# Antibody Fv mutations against an Enterobacteriaceae radical SAM core domain-containing protein

Target sequence: MDDSTLKEFIKQYIAASGNQVYFTWQGGEPTLAGLDFFRKVIHYQQRYAGQKRIFNALQTNGILLNNEWCSFLKEHEFLVGISIDGPQELHEALLNKSDLRRVSL

Starting Fv, with each chain numbered sequentially: VH: QVQLQQSGAEVKKPGESLKISCKGSGYSFTDYRIGWVRQMPGKGLEWMGIIDPEDSDTRYSPSFQGQVTISADKSISTAYMQWSSLKASDTAMYYCARLATRRVRDGGFGANHYFAIWGQGTMVTVSS VL: DIQMTQSPSTLSASVGDRVTITCRASQSTLIIVAWYQQKPGKAPKLLIYQIDNLESGVPSRFSGSESGTEFTLTISSLQPDDFATYYCQQYHEGRYTFGQGTKLEIK

A model of the two together, with the target as the first chain:
């Protein structure tokens, strides 16, 4: 998804929503879009939110998560769902240290 | 009627300490961050730092890191700025201002990083 | 840190004129800007947030826009009440920076 398509999607989605706007990032592995993609998501959410409140949830297998990903997700209050089929042990210590808001899948 | 009421003007000598206050009323004080802005005589606005009164989490502008202390007492809905040793170059108007973004408690974030509510200002004059 | 450079530093104009004040960011992306008005002896007043949204109670003659690293405040028809100093303010990654200000004077 290019920048102008992402911008229009976020702008229109926020405009069509009530005062609480829910984004759920799922389908395939969303972390494959890369951290820069989600930095742009946050930017456009902040640009077009007006007075609305934004909620982000990320469904991931956890494989690509690292310290930088976890810092970003914590800073922006993502609710993180980790797939039960993912490499749970490799990521549990990192996710616990990062104090992320999580839900089991 | 949301208000930020600042303490009165101060005339001080170099080397003296000073603590100025900013009292919030008409809203839940711990729901919003308080920023501090300096304006030297005839000059523009300079962001100094910001505090979350709920947990005292504080961020300073690099230009003011180590130069002042920002604090809050949520039991009396008051934020503070403090100097341990004033310099003549600290002569300025000091504003507190409330960040428009409400503190996130339920996993949402506010996107309103600007200051809609301002105190009336505290003039600090530091001279021999 | 992102620096915000305002132009012009001083602007003289007549009642009824269209005026434009520009703020340029030192970096090229992901910047959100607000605009403030300040009259002598008074605290700043928010005019525009999120680049082009009018704050409640602000007259519709005020507008904001962006192009690349430039952000613009426009007053479509200047009124006597509009003589003031105007500041842009950016937010980026937990930091706030004001432009140096533009003083708007009446001819």
């Amino acid at each position: 998804m290019d920048d102008s398509t992402l911008k229009e999607f976020i702008k229109q989605y926020i405009a069509a929503s009530g005062n609480q706007v829910y984004f759920t990032w799922q389908g395939g592995e969303p972390t494959l879009a890369g951290l820069d993609f989600f930095r742009k998501v946050i930017h456009y959410q902040q640009r077009y939110a007006g007075q609305k409140r934004i909620f982000n949830a990320l469904q991931t297998n956890g494989i690509l998560l690292n310290n930088e990903w976890c810092s970003f997700l914590k800073e922006h209050e993502f609710l993180v769902g980790i797939s039960i089929d993912g490499p749970q042990e490799l990521h549990e210590a990192l996710l616990n240290k990062s104090d992320l808001r999580r839900v089991s899948l | 009627q949301v208000q930020l009421q600042q303490s009165g003007a101060e005339v001080k000598k170099p080397g003296e300490s000073l603590k100025i206050s900013c009292k919030g009323s008409g809203y839940s004080f711990t729901d919003y961050r308080i920023g501090w802005v300096r304006q030297m005589p005839g000059k523009g606005l300079e962001w100094m730092g910001i505090i979350d009164p709920e947990d005292s989490d504080t961020r300073y502008s690099p230009s003011f890191q180590g130069q002042v202390t920002i604090s809050a007492d949520k039991s009396i809905s008051t934020a503070y700025m403090q100097w341990s040793s004033l310099k003549a170059s600290d002569t300025a108007m000091y504003y507190c201002a409330r960040l428009a973004t409400r503190r996130v408690r339920d996993g949402g974030f506010g996107a309103n990083h600007y200051f809609a509510i301002w105190g009336q200002g505290t003039m600090v004059t530091v001279s021999s | 840190d992102i620096q915000m450079t305002q132009s012009p530093s001083t602007l003289s104009a007549s009642v009824g004129d269209r005026v434009t004040i520009t703020c340029r960011a030192s970096q090229s992306t992901l910047i959100i800007v607000a605009w403030y008005q300040q009259k002598p002896g008074k605290a700043p007043k928010l005019l525009i947030y999120q680049i082009d949204n009018l704050e409640s109670g602000v007259p519709s003659r005020f507008s904001g826009s962006e192009s690349g690293t430039e952000f613009t405040l426009t007053i479509s028809s200047l009124q006597p009440d509009d003589f003031a100093t105007y500041y842009c303010q950016q937010y980026h990654e937990g930091r706030y920076t004001f432009g140096q200000g533009t003083k708007l004077e009446i001819k």

Each effect reported here rests on a computer prediction of the interface, and neither structures nor outcomes were measured.

## Round 1: VH V104E + VL I32T

The starting design was the first template. Its VH Val104, in CDR-H3, grazed target Arg53 and Glu77, while VL Ile32, in CDR-L1, lay against His43, Gln46 and Arg47 on a target helix. The calculation strongly disfavored the pair. Glu104 formed a salt bridge with Arg53, but Thr32 kept only Gln46. Lost helix coverage may have outweighed the new charge pair.

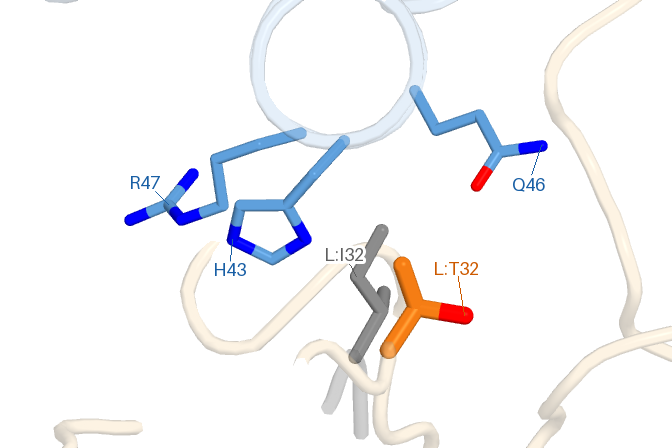
VL I32T near target His43, Gln46 and Arg47, with the old side chain gray, the new one orange and target residues blue. In every panel, a dashed line is a polar contact in that particular model; some don't hold up in repeat predictions, and the text doesn't count them.

## Round 2: VH F109D + VL I32L

VH Phe109, in CDR-H3, packed against target Ile42, Gln45 and Ile54 and made a backbone hydrogen bond with Ile54, a strand residue. VL Ile32 covered the helix. This variant was disfavored. Leu32 preserved the helix contacts and VH Arg103 gained a salt bridge with target Glu77, but Asp109 retained only the backbone bond. A short, charged side chain probably suited the two target isoleucines poorly.

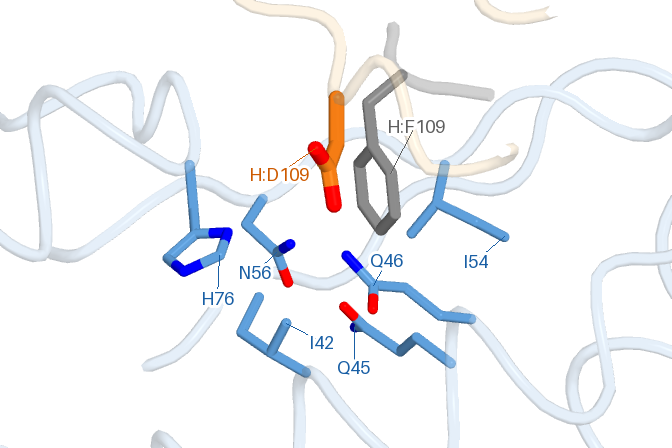
VH F109D near target Ile42, Gln45 and Ile54.

## Round 3: VL Q50I + VL I51L

In CDR-L2, VL Gln50 hydrogen-bonded with target Arg47 and Gly50 through backbone atoms and rested on Gly50. VL Ile51 leaned on Arg47. The mutations were heavily disfavored, and the Fv could not be placed reliably. Isoleucine lacks glutamine's hydrogen-bonding amide, a plausible cause, although Leu51 may have contributed.

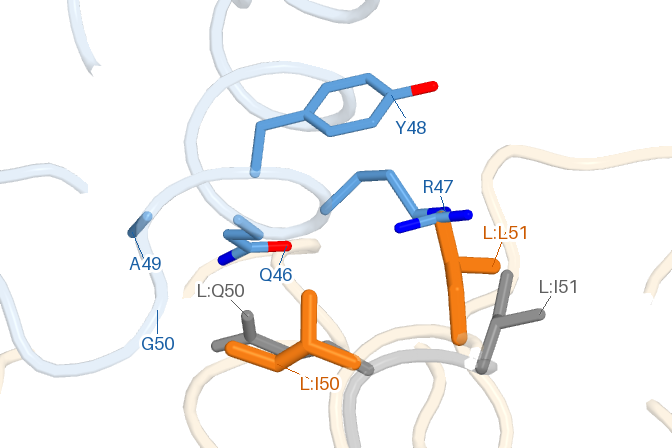
VL Q50I + VL I51L laid onto the template's pose, near target Arg47 and Gly50.

## Round 4: VH F109W + VL Y49L

VH Phe109 sat between the target's helix and strand. The framework residue VL Tyr49 touched target Gly50 and hydrogen-bonded to Gln51. The calculation went strongly against this combination and gave no dependable binding geometry. Tryptophan may have been too bulky, and leucine had no hydroxyl to offer Gln51.

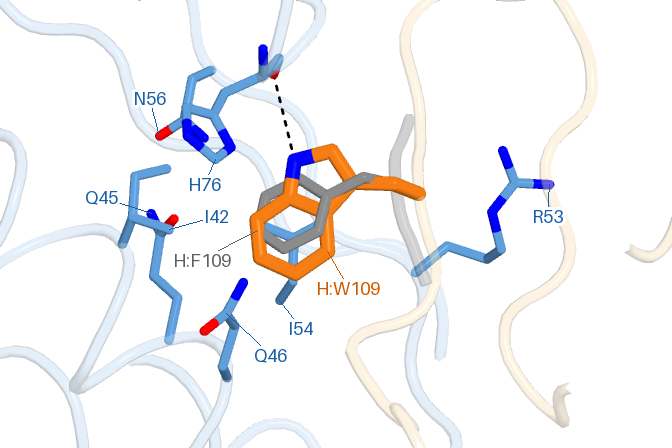
VH F109W near target Ile42, Gln45 and Ile54.

## Round 5: VH D106N + VH G108P

Within CDR-H3, VH Asp106 rested on target Phe55, and VH Gly108 skimmed Arg53, Ile54, Phe55 and Glu77. The pair was strongly disfavored, leaving the Fv's position uncertain. Proline restricts the backbone and could have distorted the loop beside the bond to Ile54, though Asp106 also lost its charge.

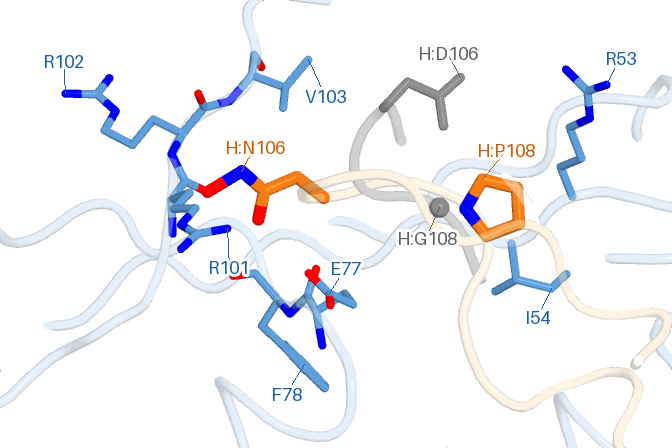
VH D106N + VH G108P near target Arg53, Ile54 and Glu77.

## Round 6: VH A111L + VL D52N

VH Ala111, in CDR-H3, contacted target Gln46, and VL Asp52, in CDR-L2, formed a salt bridge with Arg47. These mutations were disfavored by a wide margin, with no trustworthy complex. Asparagine could not supply the countercharge to Arg47, and leucine may have crowded the helix.

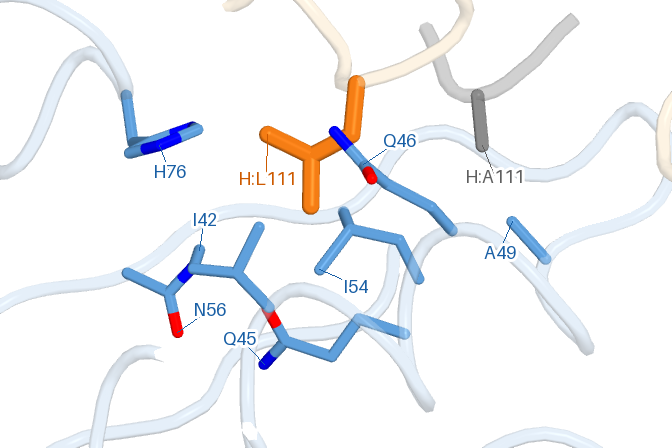
VH A111L near target Gln45, Gln46 and Ala49.

## Round 7: VH N112H + VL Q50W

VH Asn112, in CDR-H3, brushed target Gly50 and Gln51, the same loop that VL Gln50 engaged. The calculation strongly disfavored the variant, and its docking was unresolved. Two new rings may have been too much for this loop, and tryptophan was unlikely to reproduce glutamine's hydrogen bonding.

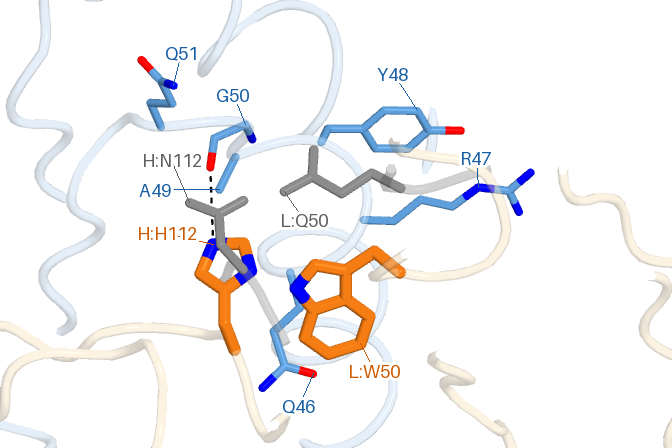
VH N112H + VL Q50W near target Arg47, Gly50 and Gln51.

## Round 8: VH N112L + VL D52Y

VH Asn112 made only marginal contact with target Gly50 and Gln51, whereas VL Asp52 paired with Arg47. The result was strongly disfavored, and no credible arrangement emerged. As in round 6, the acid facing Arg47 had been removed, making it the likelier cause without clearing Leu112.

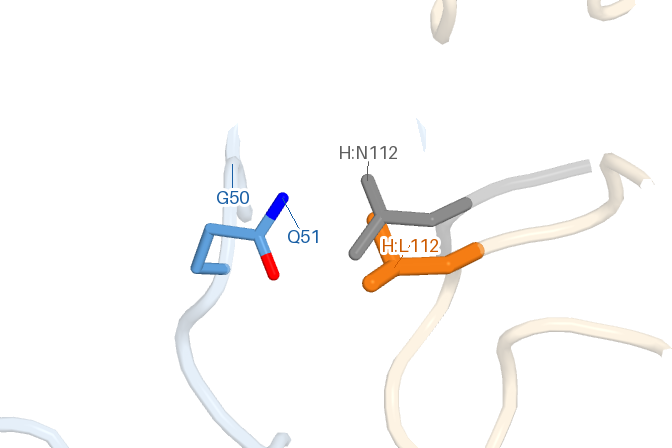
VH N112L near target Gly50 and Gln51.

## Round 9: VH G108V + VL Q50V

VH Gly108 lay lightly along the target strand, and VL Gln50 held target Arg47 and Gly50. The two valines were sharply disfavored, and the Fv's placement was unreliable. Both positions had resisted other replacements, suggesting a need for glycine's small size or flexibility, glutamine's amide, or both.

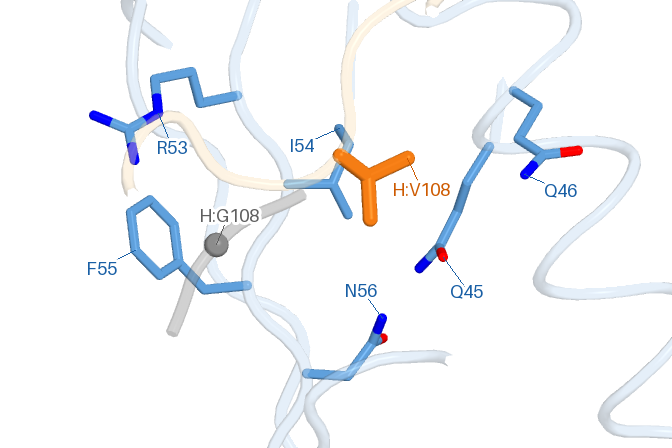
VH G108V laid onto the template's pose, near target Arg53, Ile54 and Phe55.

## Round 10: VH D106K + VH N112F

VH Asp106 contacted target Phe55, while VH Asn112 sat at the edge of Gly50 and Gln51. The calculation disfavored this pair. Lys106 found no stable partner, Phe112 met target Ala49, and VH Ala111 lost Gln46. VH Arg103 gained a salt bridge with Glu77, and VH Val104 reached Phe55. CDR-H3 seemed to have rearranged, with gains that did not offset its losses.

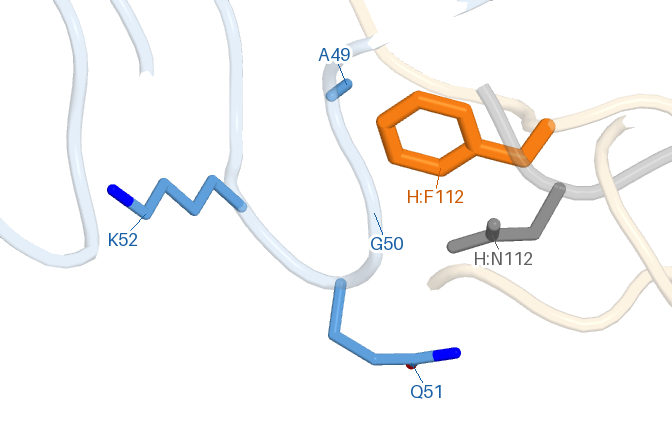
VH N112F near target Ala49, Gly50 and Gln51.

## Round 11: VL I51T + VL G94K

VL Ile51 lay against target Arg47, and VL Gly94, in CDR-L3, had no consistent target contact. The calculation favored the variant, which became the template. Thr51 still touched Arg47, Lys94 reached target Glu75, and VH Arg102 no longer sat near the like-charged target Arg53. Reduced repulsion or a more polar neighbor for Arg47 may have helped, but neither mutation was tested alone.

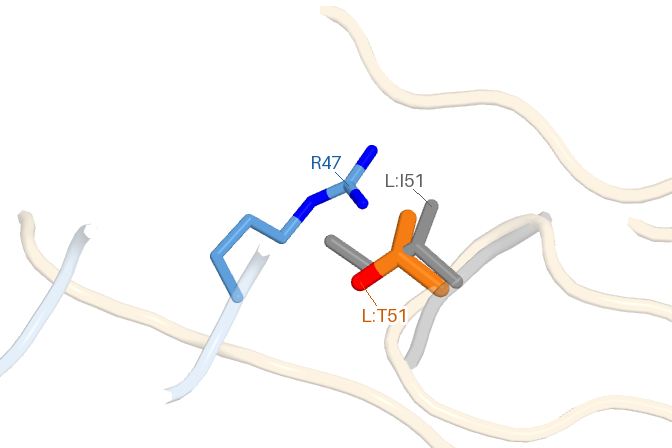
VL I51T beside target Arg47.

## Round 12: VH F109L + VH G110K

In the new template, VH Phe109 contacted target Ile42 and Ile54 and kept its backbone bond, while neighboring VH Gly110 grazed Lys52 and Arg53. The pair was favored, and both mutations were carried forward as the template.

Leu109 retained those contacts and added Gln45 and Gln46. Lys110 made a backbone hydrogen bond with Gln46 and a salt bridge with Glu77. Meanwhile, hydrogen bonds from VH Gly108 to Arg53 and from VH Asn112 to Gly50 disappeared, as did the contact of VL Lys94 with Glu75. A flexible hydrophobe fitting the helix and a new charge pair probably outweighed these losses.

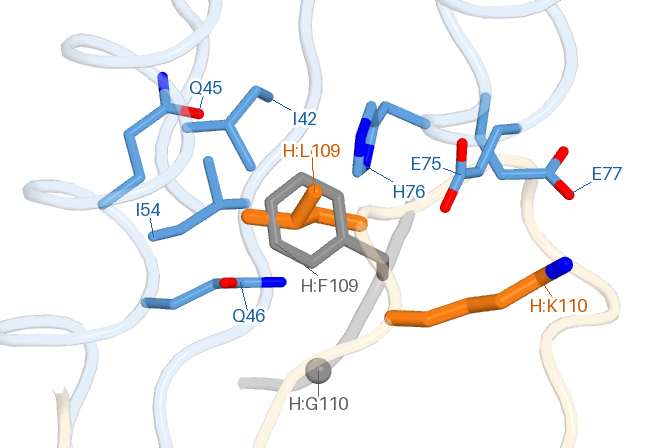
VH F109L + VH G110K near target Ile42, Gln46, Ile54 and Glu77.

## Round 13: VH G107A + VH G108M

In CDR-H3, VH Gly107 lightly touched target Phe55, Glu77 and Arg101, and VH Gly108 skirted the strand and Glu77. Replacing both was strongly disfavored and left the binding mode undefined. Despite their sparse contacts, the glycines may have let the loop turn tightly enough to seat Leu109.

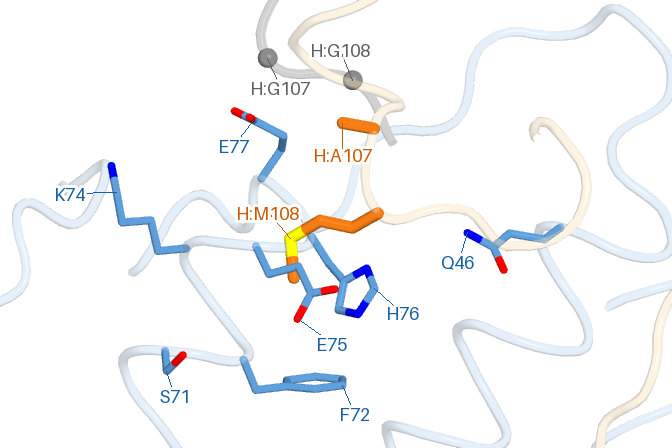
VH G107A + VH G108M laid onto the template's pose, near target Glu75, His76 and Glu77.

## Round 14: VH L109K + VL D52L

VH Leu109 packed among target Ile42, Gln45, Gln46 and Ile54, and VL Asp52 paired with Arg47. The calculation heavily disfavored the mutations and could not settle on a complex. They introduced a charge at a largely hydrophobic site and removed one from a salt bridge, and either could have been responsible.

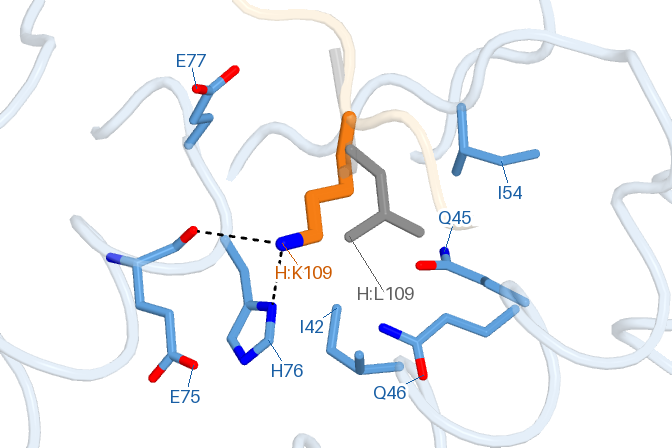
VH L109K near target Ile42, Gln46 and Ile54.

## Round 15: VH V104T + VL H92D

VH Val104 just reached target Arg53, and VL His92, in CDR-L3, had no persistent target contact. The calculation was essentially indifferent, so the template stayed. Thr104 packed against Arg53 and hydrogen-bonded to it, Asp92 found no partner, and VL Leu30 gained target Lys40. These peripheral contacts apparently added little.

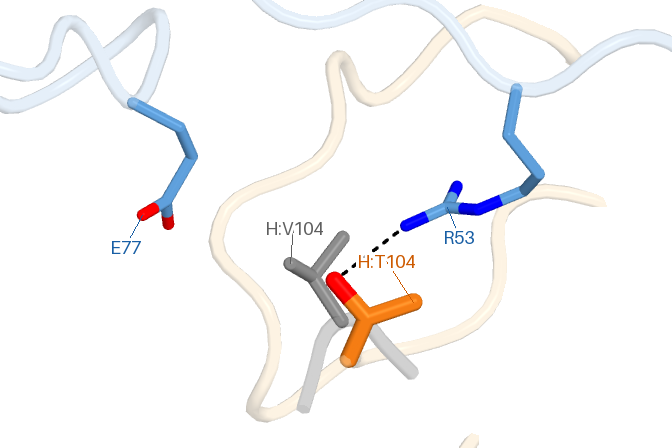
VH V104T near target Arg53 and Glu77.

## Round 16: VH V104K + VH D106H

VH Val104 grazed target Arg53, with which VH Asp106 formed a salt bridge in this template. The variant was neither favored nor disfavored, and was not adopted. Lys104 had no steady partner and His106 only brushed Arg53. That salt bridge therefore appeared dispensable, perhaps because it was exposed to solvent.

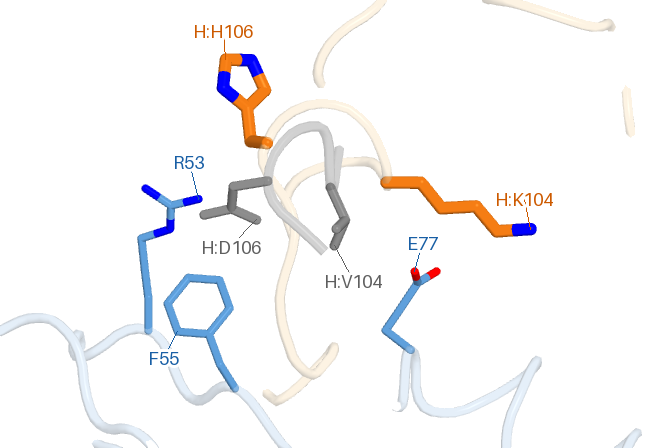
VH V104K + VH D106H near target Arg53, Phe55 and Glu77.

## Round 17: VH L109S + VH Y114D

VH Leu109 bridged the target's helix and strand, and VH Tyr114, in CDR-H3, hydrogen-bonded to target Gln51. This pair was strongly disfavored. Ser109 kept the backbone bond and contact with Ile54 but lost the helix, and Asp114 lost Gln51. VL Leu30 gained Lys40 and VL Gln50 bonded to the Gln46 backbone, without compensating. Both replacements were probably too short for their roles.

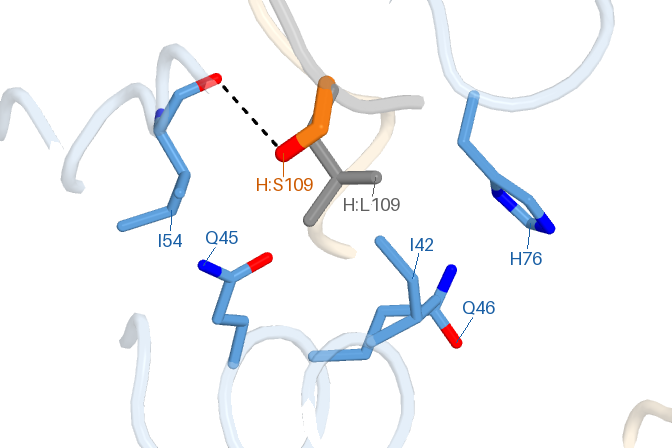
VH L109S near target Ile42, Gln45, Gln46 and Ile54.

## Round 18: VH L109F + VL T51I

These mutations restored two starting residues, replacing VH Leu109, which touched target Ile42, Gln45, Gln46 and Ile54, and VL Thr51, which touched Arg47. The calculation disfavored the reversal. Ile51 still met Arg47, but Phe109 lacked both glutamine contacts. VH Lys110 lost its bond with Gln46, instead hydrogen-bonding to Gln51 and packing against Gln51 and Arg53. This suggested that Leu109, Thr51 or both had contributed to the earlier gains.

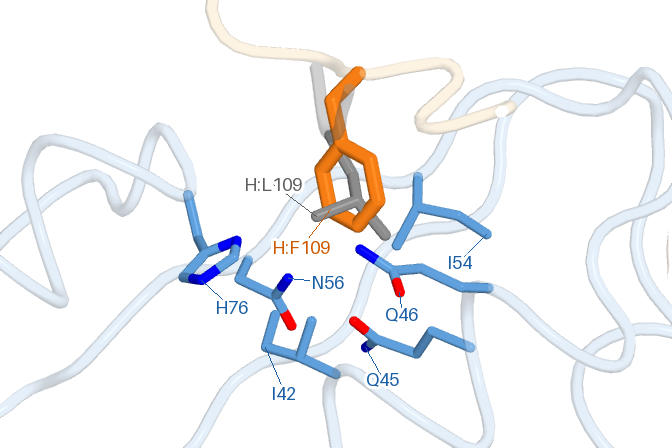
VH L109F near target Ile42, Gln45, Gln46 and Ile54.

## The final design and what the target wants

The best design was the round 12 template, carrying VH F109L + VH G110K + VL I51T + VL G94K. The calculation strongly favored it over the start and predicted its interface with confidence.

Final sequence: VH: QVQLQQSGAEVKKPGESLKISCKGSGYSFTDYRIGWVRQMPGKGLEWMGIIDPEDSDTRYSPSFQGQVTISADKSISTAYMQWSSLKASDTAMYYCARLATRRVRDGGLKANHYFAIWGQGTMVTVSS VL: DIQMTQSPSTLSASVGDRVTITCRASQSTLIIVAWYQQKPGKAPKLLIYQTDNLESGVPSRFSGSESGTEFTLTISSLQPDDFATYYCQQYHEKRYTFGQGTKLEIK

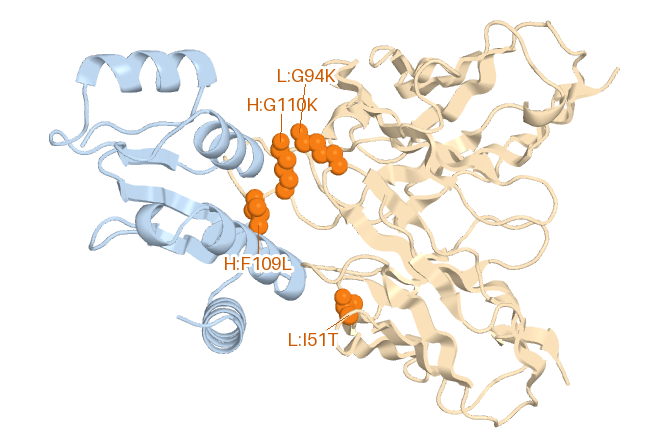
The final complex, with the target pale blue, the Fv pale orange and side chains that differ from the start as orange spheres.

Because mutations came in pairs, preferences at single positions remained inferences. In CDR-H3, the predictions favored a medium-sized hydrophobe at VH 109, filling the space among target Ile42, Gln45, Gln46 and Ile54 while its backbone bonded to Ile54. Leucine fared best, alongside VH Lys110 facing Glu77. Small VH Ala111 and hydrophobic VL Leu30 and Ile32 completed the coverage of the helix.

Around target Arg47, the predictions favored keeping the acid at VL 52, with VL Thr51 nearby and framework VL Glu66 supplying a second salt bridge. The target's Gly50 and Gln51 loop appeared to want hydrogen-bonding partners: VL Gln50, VL Tyr49 and VH Tyr114. VH 104 and 106, near Arg53, tolerated some change, and VL Lys94 made no lasting contact in the final model.

The predictions argued against charged, very small or very bulky residues at VH 109, and against replacing VH Gly108, VL Gln50 or VL Asp52. They also favored preserving the packing on the helix over trading it for salt bridges at the edge of the interface.